A binder for this site on AT5g54940/MBG8_21, a protein from Pentapetalae, has to grip a largely polar surface. Its strands and loops display amides and charges of both signs, with hydrophobic side chains scattered among them, and each polar group that gets buried needs a partner to replace the water it loses.

Target sequence: MVELDIQIPSAYDPFAEAKDSDAPGAKENIHIRIQQRNGKKSLTTVQGLKKEYSYERILKDLKKDFCCNGNVVQDKELGKIIQLQGDQRKKVSQFLVQTGIAKKDQIKIHGF

Starting minibinder, 79 residues: DELIGEWYRDVYDDRGRLLRYYFTLYRESNGEYWIRIRMVDADGNSWSRTFYVGPSDEDWYNYLKFIFDDDDFVVYRIQ

Here is the predicted structure of the unmutated complex.
Amino acid sequence: MVELDIQIPSAYDPFAEAKDSDAPGAKENIHIRIQQRNGKKSLTTVQGLKKEYSYERILKDLKKDFCCNGNVVQDKELGKIIQLQGDQRKKVSQFLVQTGIAKKDQIKIHGF
Amino acid sequence: DELIGEWYRDVYDDRGRLLRYYFTLYRESNGEYWIRIRMVDADGNSWSRTFYVGPSDEDWYNYLKFIFDDDDFVVYRIQ
């Protein structure tokens, strides 16, 4: 039946559709993206968490659980974004669901 | 907005393809500093994002070193 091509098209915009909220009531879409920086180095970004969450506390837990470096940055259009070094997309998705911060159907994983 | 400076950096993805990054540091009229990061790939596709730096421009370079995860981060000045 279906074979999935695991090749990611090069040069996609890792922030494309970060503002794609089709309905006002769909404000809780959470976007997890990867951005390749340097050969083997990558950056995972988490965008769209509710503003009442402490991004710094969530980041602390993610860094501890994933043993990676991370930062909270302020994007001019998208607001606060959690950045994690490495490809942490699957781990972040699982963390957000397991902690109840997000539902599985709110999470959009991009870039692969 | 007041342009403070522009720089570029060339990196290669894991297929050896060129990614040109442009960095634009500027100051808004309210005194806050921002850095715009623009990437252009080998096919001419591009994206940009703008991140807050702070009320002074002193840490913008360290900001980029974290984003690129590169202690040997080097940029070349355009203006």

All structures and binding effects here are computed estimates that only experiments could confirm. Each round swapped one or two binder residues in the current lead, the best design up to that point, and was judged against it.

## Round 1: Trp47Ser

Trp47, on the binder's fourth strand, rested against target Asp13, Pro14 and Phe15. With serine there, computed binding went down. No reliable bound arrangement emerged, but serine is probably too small to cover this target loop.

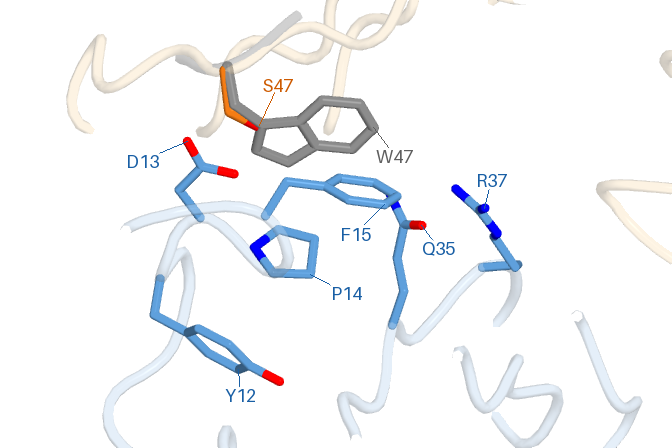
Trp47Ser overlaid on the earlier pose near target Asp13, Pro14 and Phe15, with the old side chain gray, the new one orange and target residues blue. In every panel, a dashed line is a polar contact in that particular model; the text goes by what most predictions agree on, which may be fewer bonds.

## Round 2: Arg49Glu and Ile67Val

On the fourth strand, binder Arg49 formed salt bridges with target Asp75 and Glu77 and touched Phe15 and Leu78. In the binder's helix, the Ile67 backbone hydrogen-bonded to target Arg37. The pair was strongly disfavored by the calculation, which gave no dependable pose. Repulsion between acids is plausible, though neither swap was tested alone.

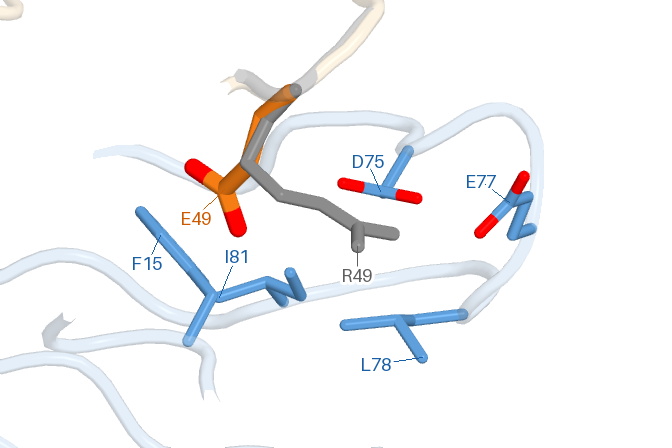
Arg49Glu overlaid on the earlier pose near target Phe15, Asp75, Glu77 and Leu78.

## Round 3: Tyr21Asn

Tyr21, on the binder's second strand, only grazed target Gln36 and Arg37. Predicted binding was weaker with asparagine, and the binder's placement was uncertain. Such light contacts explain little, although the ring may also support neighboring binder side chains.

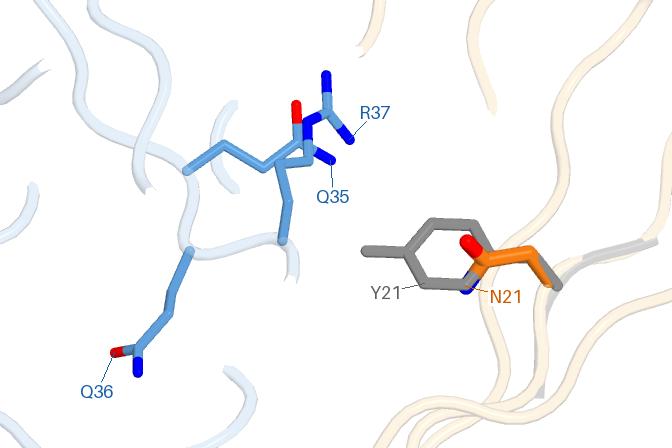
Tyr21Asn overlaid on the earlier pose near target Gln35, Gln36 and Arg37.

## Round 4: Arg49Lys

This swap kept the positive charge with which binder Arg49 met target Asp75 and Glu77. It was expected to reduce affinity greatly, and no clear pose was found. Charge alone seems insufficient: arginine's broad, flat guanidinium group may bridge two acids in a way that lysine's single amine cannot.

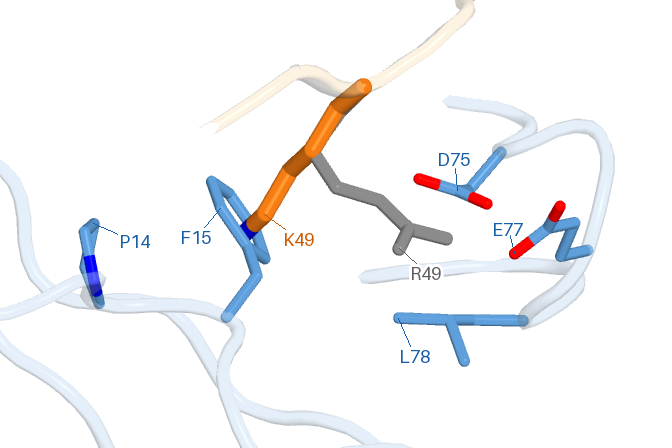
Arg49Lys overlaid on the earlier pose near target Phe15, Asp75, Glu77 and Leu78.

## Round 5: Phe66Tyr

From the binder's helix, Phe66 lay against target Asn69, Gly70, Asn71, Gln83 and Gln85, its backbone hydrogen-bonding to Gln85. Adding a hydroxyl was predicted to be very damaging. The complex could not be modelled reliably, perhaps because this snug patch leaves no room at the ring's tip.

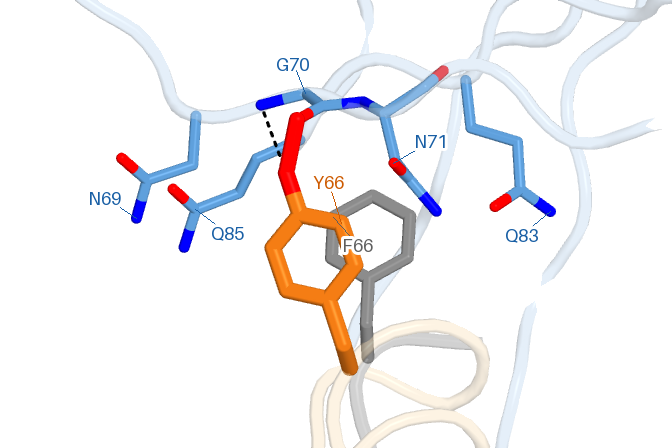
Phe66Tyr with target Asn69, Gly70, Asn71, Gln83 and Gln85.

## Round 6: Phe51Tyr

Phe51, on the binder's fourth strand, contacted target Val73 and Asp75. Computed binding went up with tyrosine, and this variant became the current lead.

The ring kept both partners. Elsewhere, binder Leu19 gained contact with target Ser10, and binder Tyr21 hydrogen-bonded to the backbone of target Gln36. The hydroxyl may suit the polar surroundings or subtly alter how the binder sits.

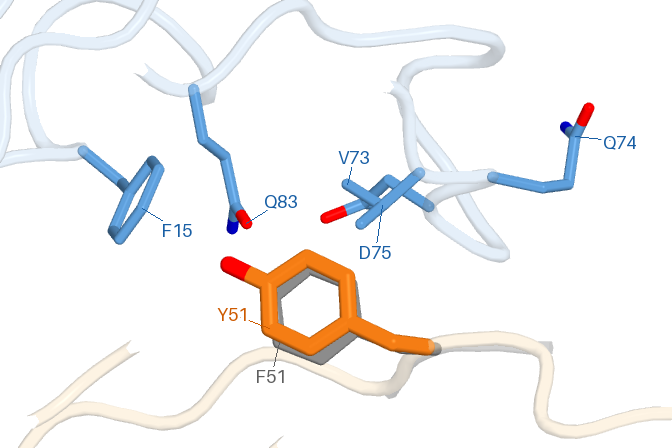
Phe51Tyr with target Val73, Gln74 and Asp75.

## Round 7: Trp34Asp

Trp34, on the binder's third strand, leaned on target Lys76. Aspartate made predicted binding much weaker and left no trustworthy pose. An acid near a lysine might look attractive, but the indole probably provides a broad surface for the lysine's hydrocarbon stem, and aspartate also tends to destabilize strands.

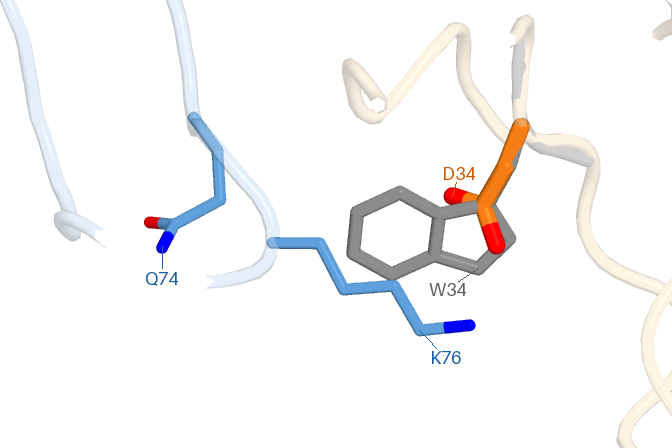
Trp34Asp overlaid on the earlier pose near target Gln74 and Lys76.

## Round 8: Val11Asp

Val11, on the binder's first strand, touched target Asn38. Aspartate was favored by the calculation and joined Tyr51 in the current lead.

Asp11 kept the contact and added a hydrogen bond to Asn38, plausibly a better match for an amide. Binder Tyr21 moved its hydrogen bond from the backbone of target Gln36 to that of Arg37, binder Phe66 reached target Leu43, and binder Asp13 lost its hold on target Ser10.

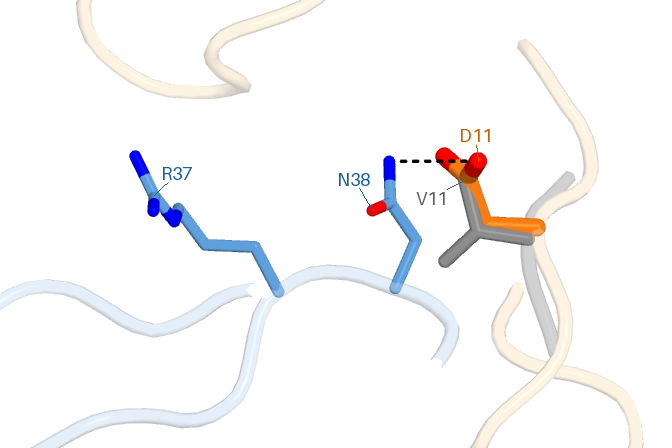
Val11Asp with target Arg37 and Asn38.

## Round 9: Tyr21Gly

This swap removed the binder side chain that now hydrogen-bonded to the backbone of target Arg37. Computed binding went down sharply.

Glycine made no lasting target contact. Binder Asp11 and Arg49 also lost their packing against target Asn38 and Phe15, respectively, and binder Tyr12 lost its backbone bond to target Gly39. Together with the asparagine result, this suggests that the ring helps organize the surrounding interface.

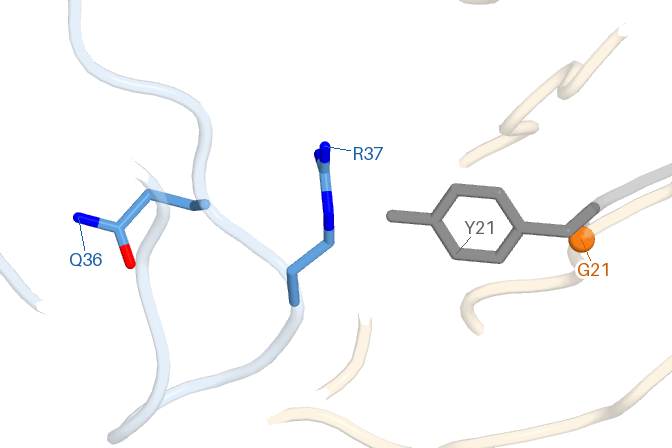
Tyr21Gly with target Gln36 and Arg37.

## Round 10: Arg49Tyr and Phe66Glu

Binder Arg49 paired with target Asp75 and Glu77, while binder Phe66 covered the patch around target Gly70. Replacing both was expected to reduce affinity severely, and no credible pose resulted. Losing the salt bridges or putting a charge where a ring had packed could each be responsible.

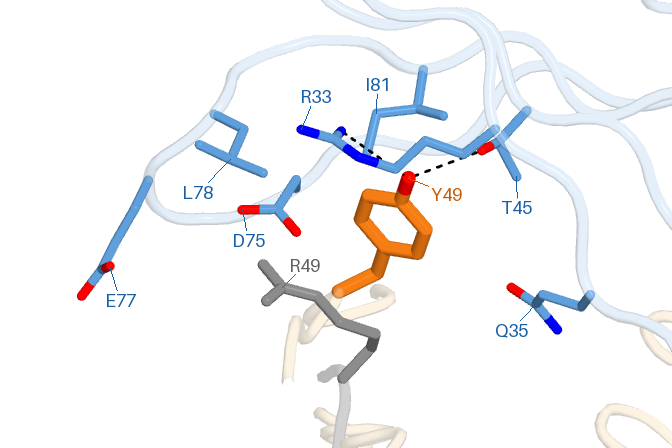
Arg49Tyr with target Asp75, Glu77, Leu78 and Ile81.

## Round 11: Ile67Trp

Ile67, in the binder's helix, engaged target Arg37 through its backbone. Tryptophan was predicted to be advantageous and was carried forward. It preserved that hydrogen bond while packing against target Gln35, Arg37 and Leu43, so the indole likely covers surface that isoleucine could not reach.

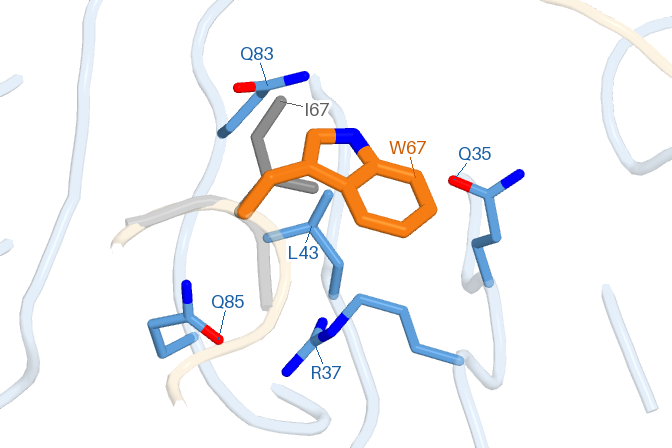
Ile67Trp with target Gln35, Arg37 and Leu43.

## Round 12: Asp13Ala

The binder's Asp13, on its first strand, made only glancing contact with target Ser10 and Gly39. Alanine was heavily disfavored by the calculation, with no settled pose. The contacts do not account for so large an effect; the aspartate may help shape the adjoining binder turn.

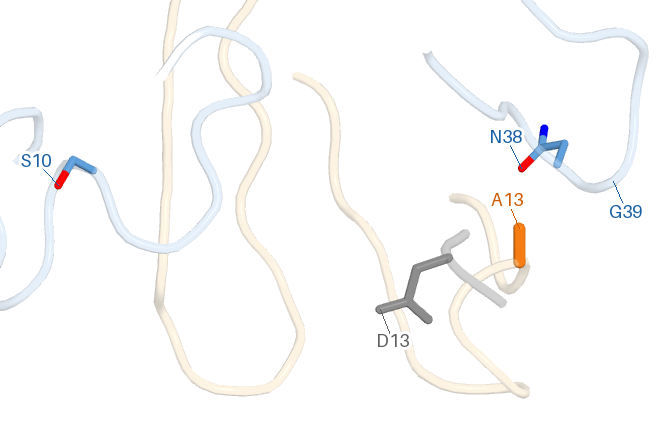
Asp13Ala with target Ser10, Asn38 and Gly39.

## Round 13: Asp69His

Asp69, in a binder loop, touched target Gln85 and hydrogen-bonded through its backbone to target Lys41. Predicted binding was weaker with histidine, even though it kept both contacts and added a hydrogen bond to Gln85. Losing a negative charge near Lys41 may have outweighed the new bond.

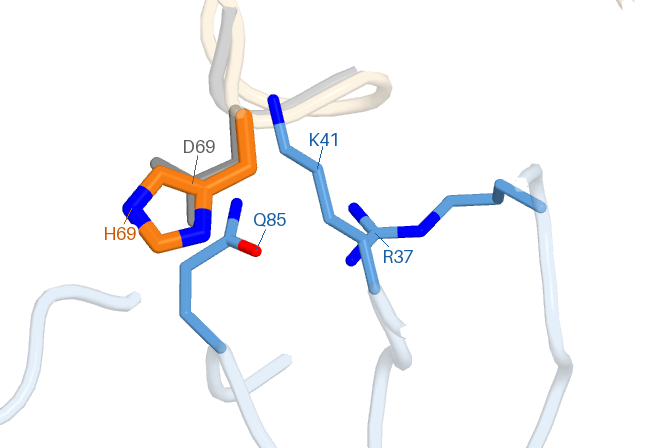
Asp69His with target Arg37, Lys41 and Gln85.

## Round 14: Phe66Val

A small, branched side chain replaced the binder ring that lay across target Asn69, Gly70, Asn71, Gln83 and Gln85. Computed binding went down steeply.

The binder shifted, bringing its Val66 against target Ile8 and its Leu64 and Trp67 against target Leu4 and Asp5. Given the tyrosine result too, the original patch appears to need a flat ring with a nonpolar tip.

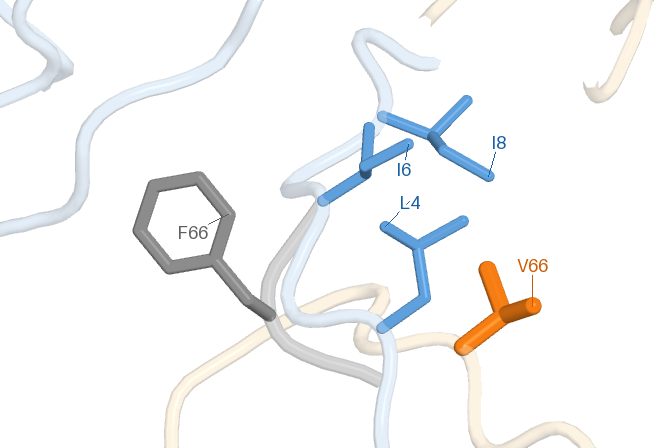
Phe66Val with the old binder overlaid on the new pose, near target Leu4, Ile6 and Ile8.

## Round 15: Trp47Lys

In the current lead, binder Trp47 contacted target Asp13 and Gln35. Lysine was predicted to be highly damaging.

It touched target Asp13 and Phe15, and gains elsewhere included a salt bridge from binder Asp69 to target Lys41. However, binder Met39 and Asp41 let go of target Ala11, and binder Trp67 lost target Gln35. As with serine, the missing aromatic surface is the likely cause.

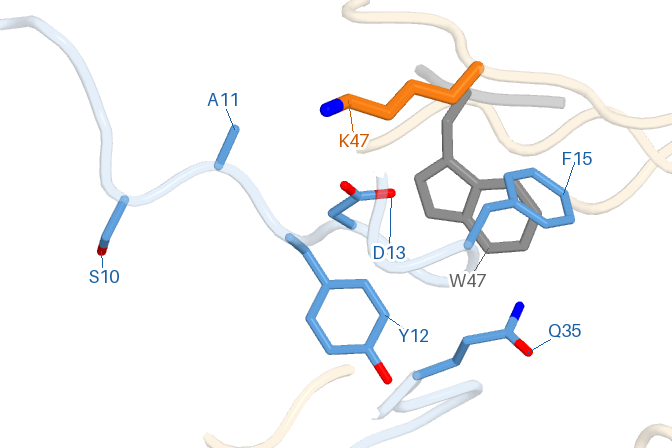
Trp47Lys with target Ala11, Asp13, Phe15 and Gln35.

## Round 16: Tyr52Gln and Phe73Leu

Tyr52, on the binder's fourth strand, lay against target Gln74 and paired with it backbone to backbone. Phe73, in a binder loop, had no persistent target contact. Together the swaps were expected to enhance affinity, and both were kept.

Gln52 retained both interactions, Leu73 stayed off the interface, and binder Tyr26 lost its hydrogen bond to target Lys76. These contacts do not explain the gain, and neither swap can be credited alone.

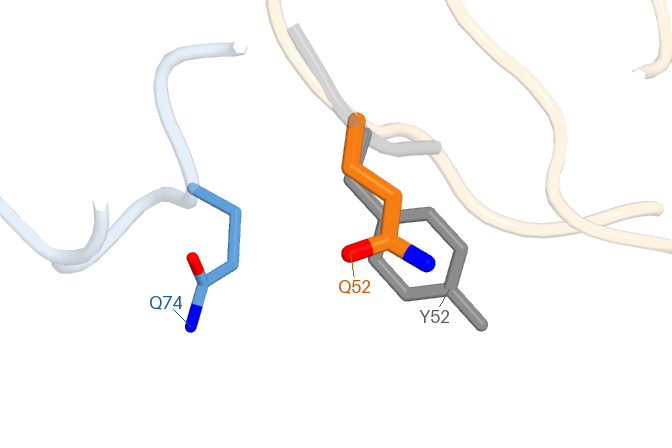
Tyr52Gln with target Gln74.

## What this target wants from a binder

The best design carried Val11Asp, Phe51Tyr, Tyr52Gln, Ile67Trp and Phe73Leu. Its predicted binding was far stronger than that of the starting design, with a well-defined modelled interface.

Final sequence: DELIGEWYRDDYDDRGRLLRYYFTLYRESNGEYWIRIRMVDADGNSWSRTYQVGPSDEDWYNYLKFWFDDDDLVVYRIQ

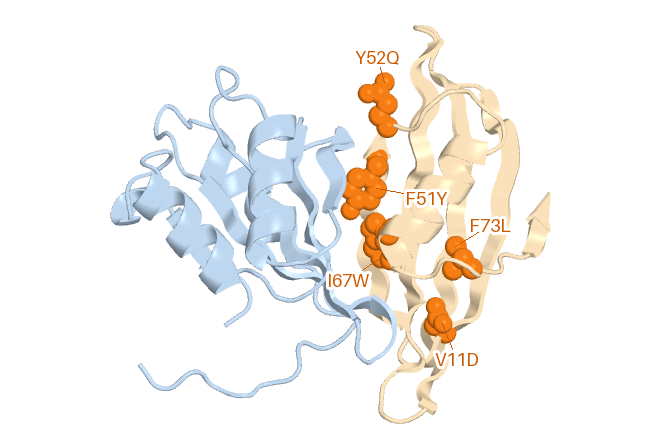
The final complex, with the target pale blue, the binder pale orange and side chains that differ from the start as orange spheres.

The predictions favor a binder strand whose positions 50 and 52 pair with the backbone of target Lys76 and Gln74. Around that pairing, they favor arginine at binder position 49 for target Asp75 and Glu77, tyrosine at 51 over target Val73, and tryptophan at 34 against target Lys76, which also forms a salt bridge with binder Glu28.

Aromatic binder residues carry much of the remaining modelled interface: Phe66 on the patch around target Gly70, Trp67 over target Gln35, Arg37 and Leu43, Trp47 against the loop containing target Asp13, and Tyr21 at the backbone of target Arg37. Aspartate was preferred to the one alternative seen at each of binder positions 11, 13 and 69, although the Asp11 hydrogen bond did not persist in the final model.

The calculations argue against trading the rings at binder positions 21, 34, 47 and 66 for small or charged side chains. They also caution against assuming that a conservative swap is safe, since Arg49Lys and Phe66Tyr each greatly weakened predicted binding.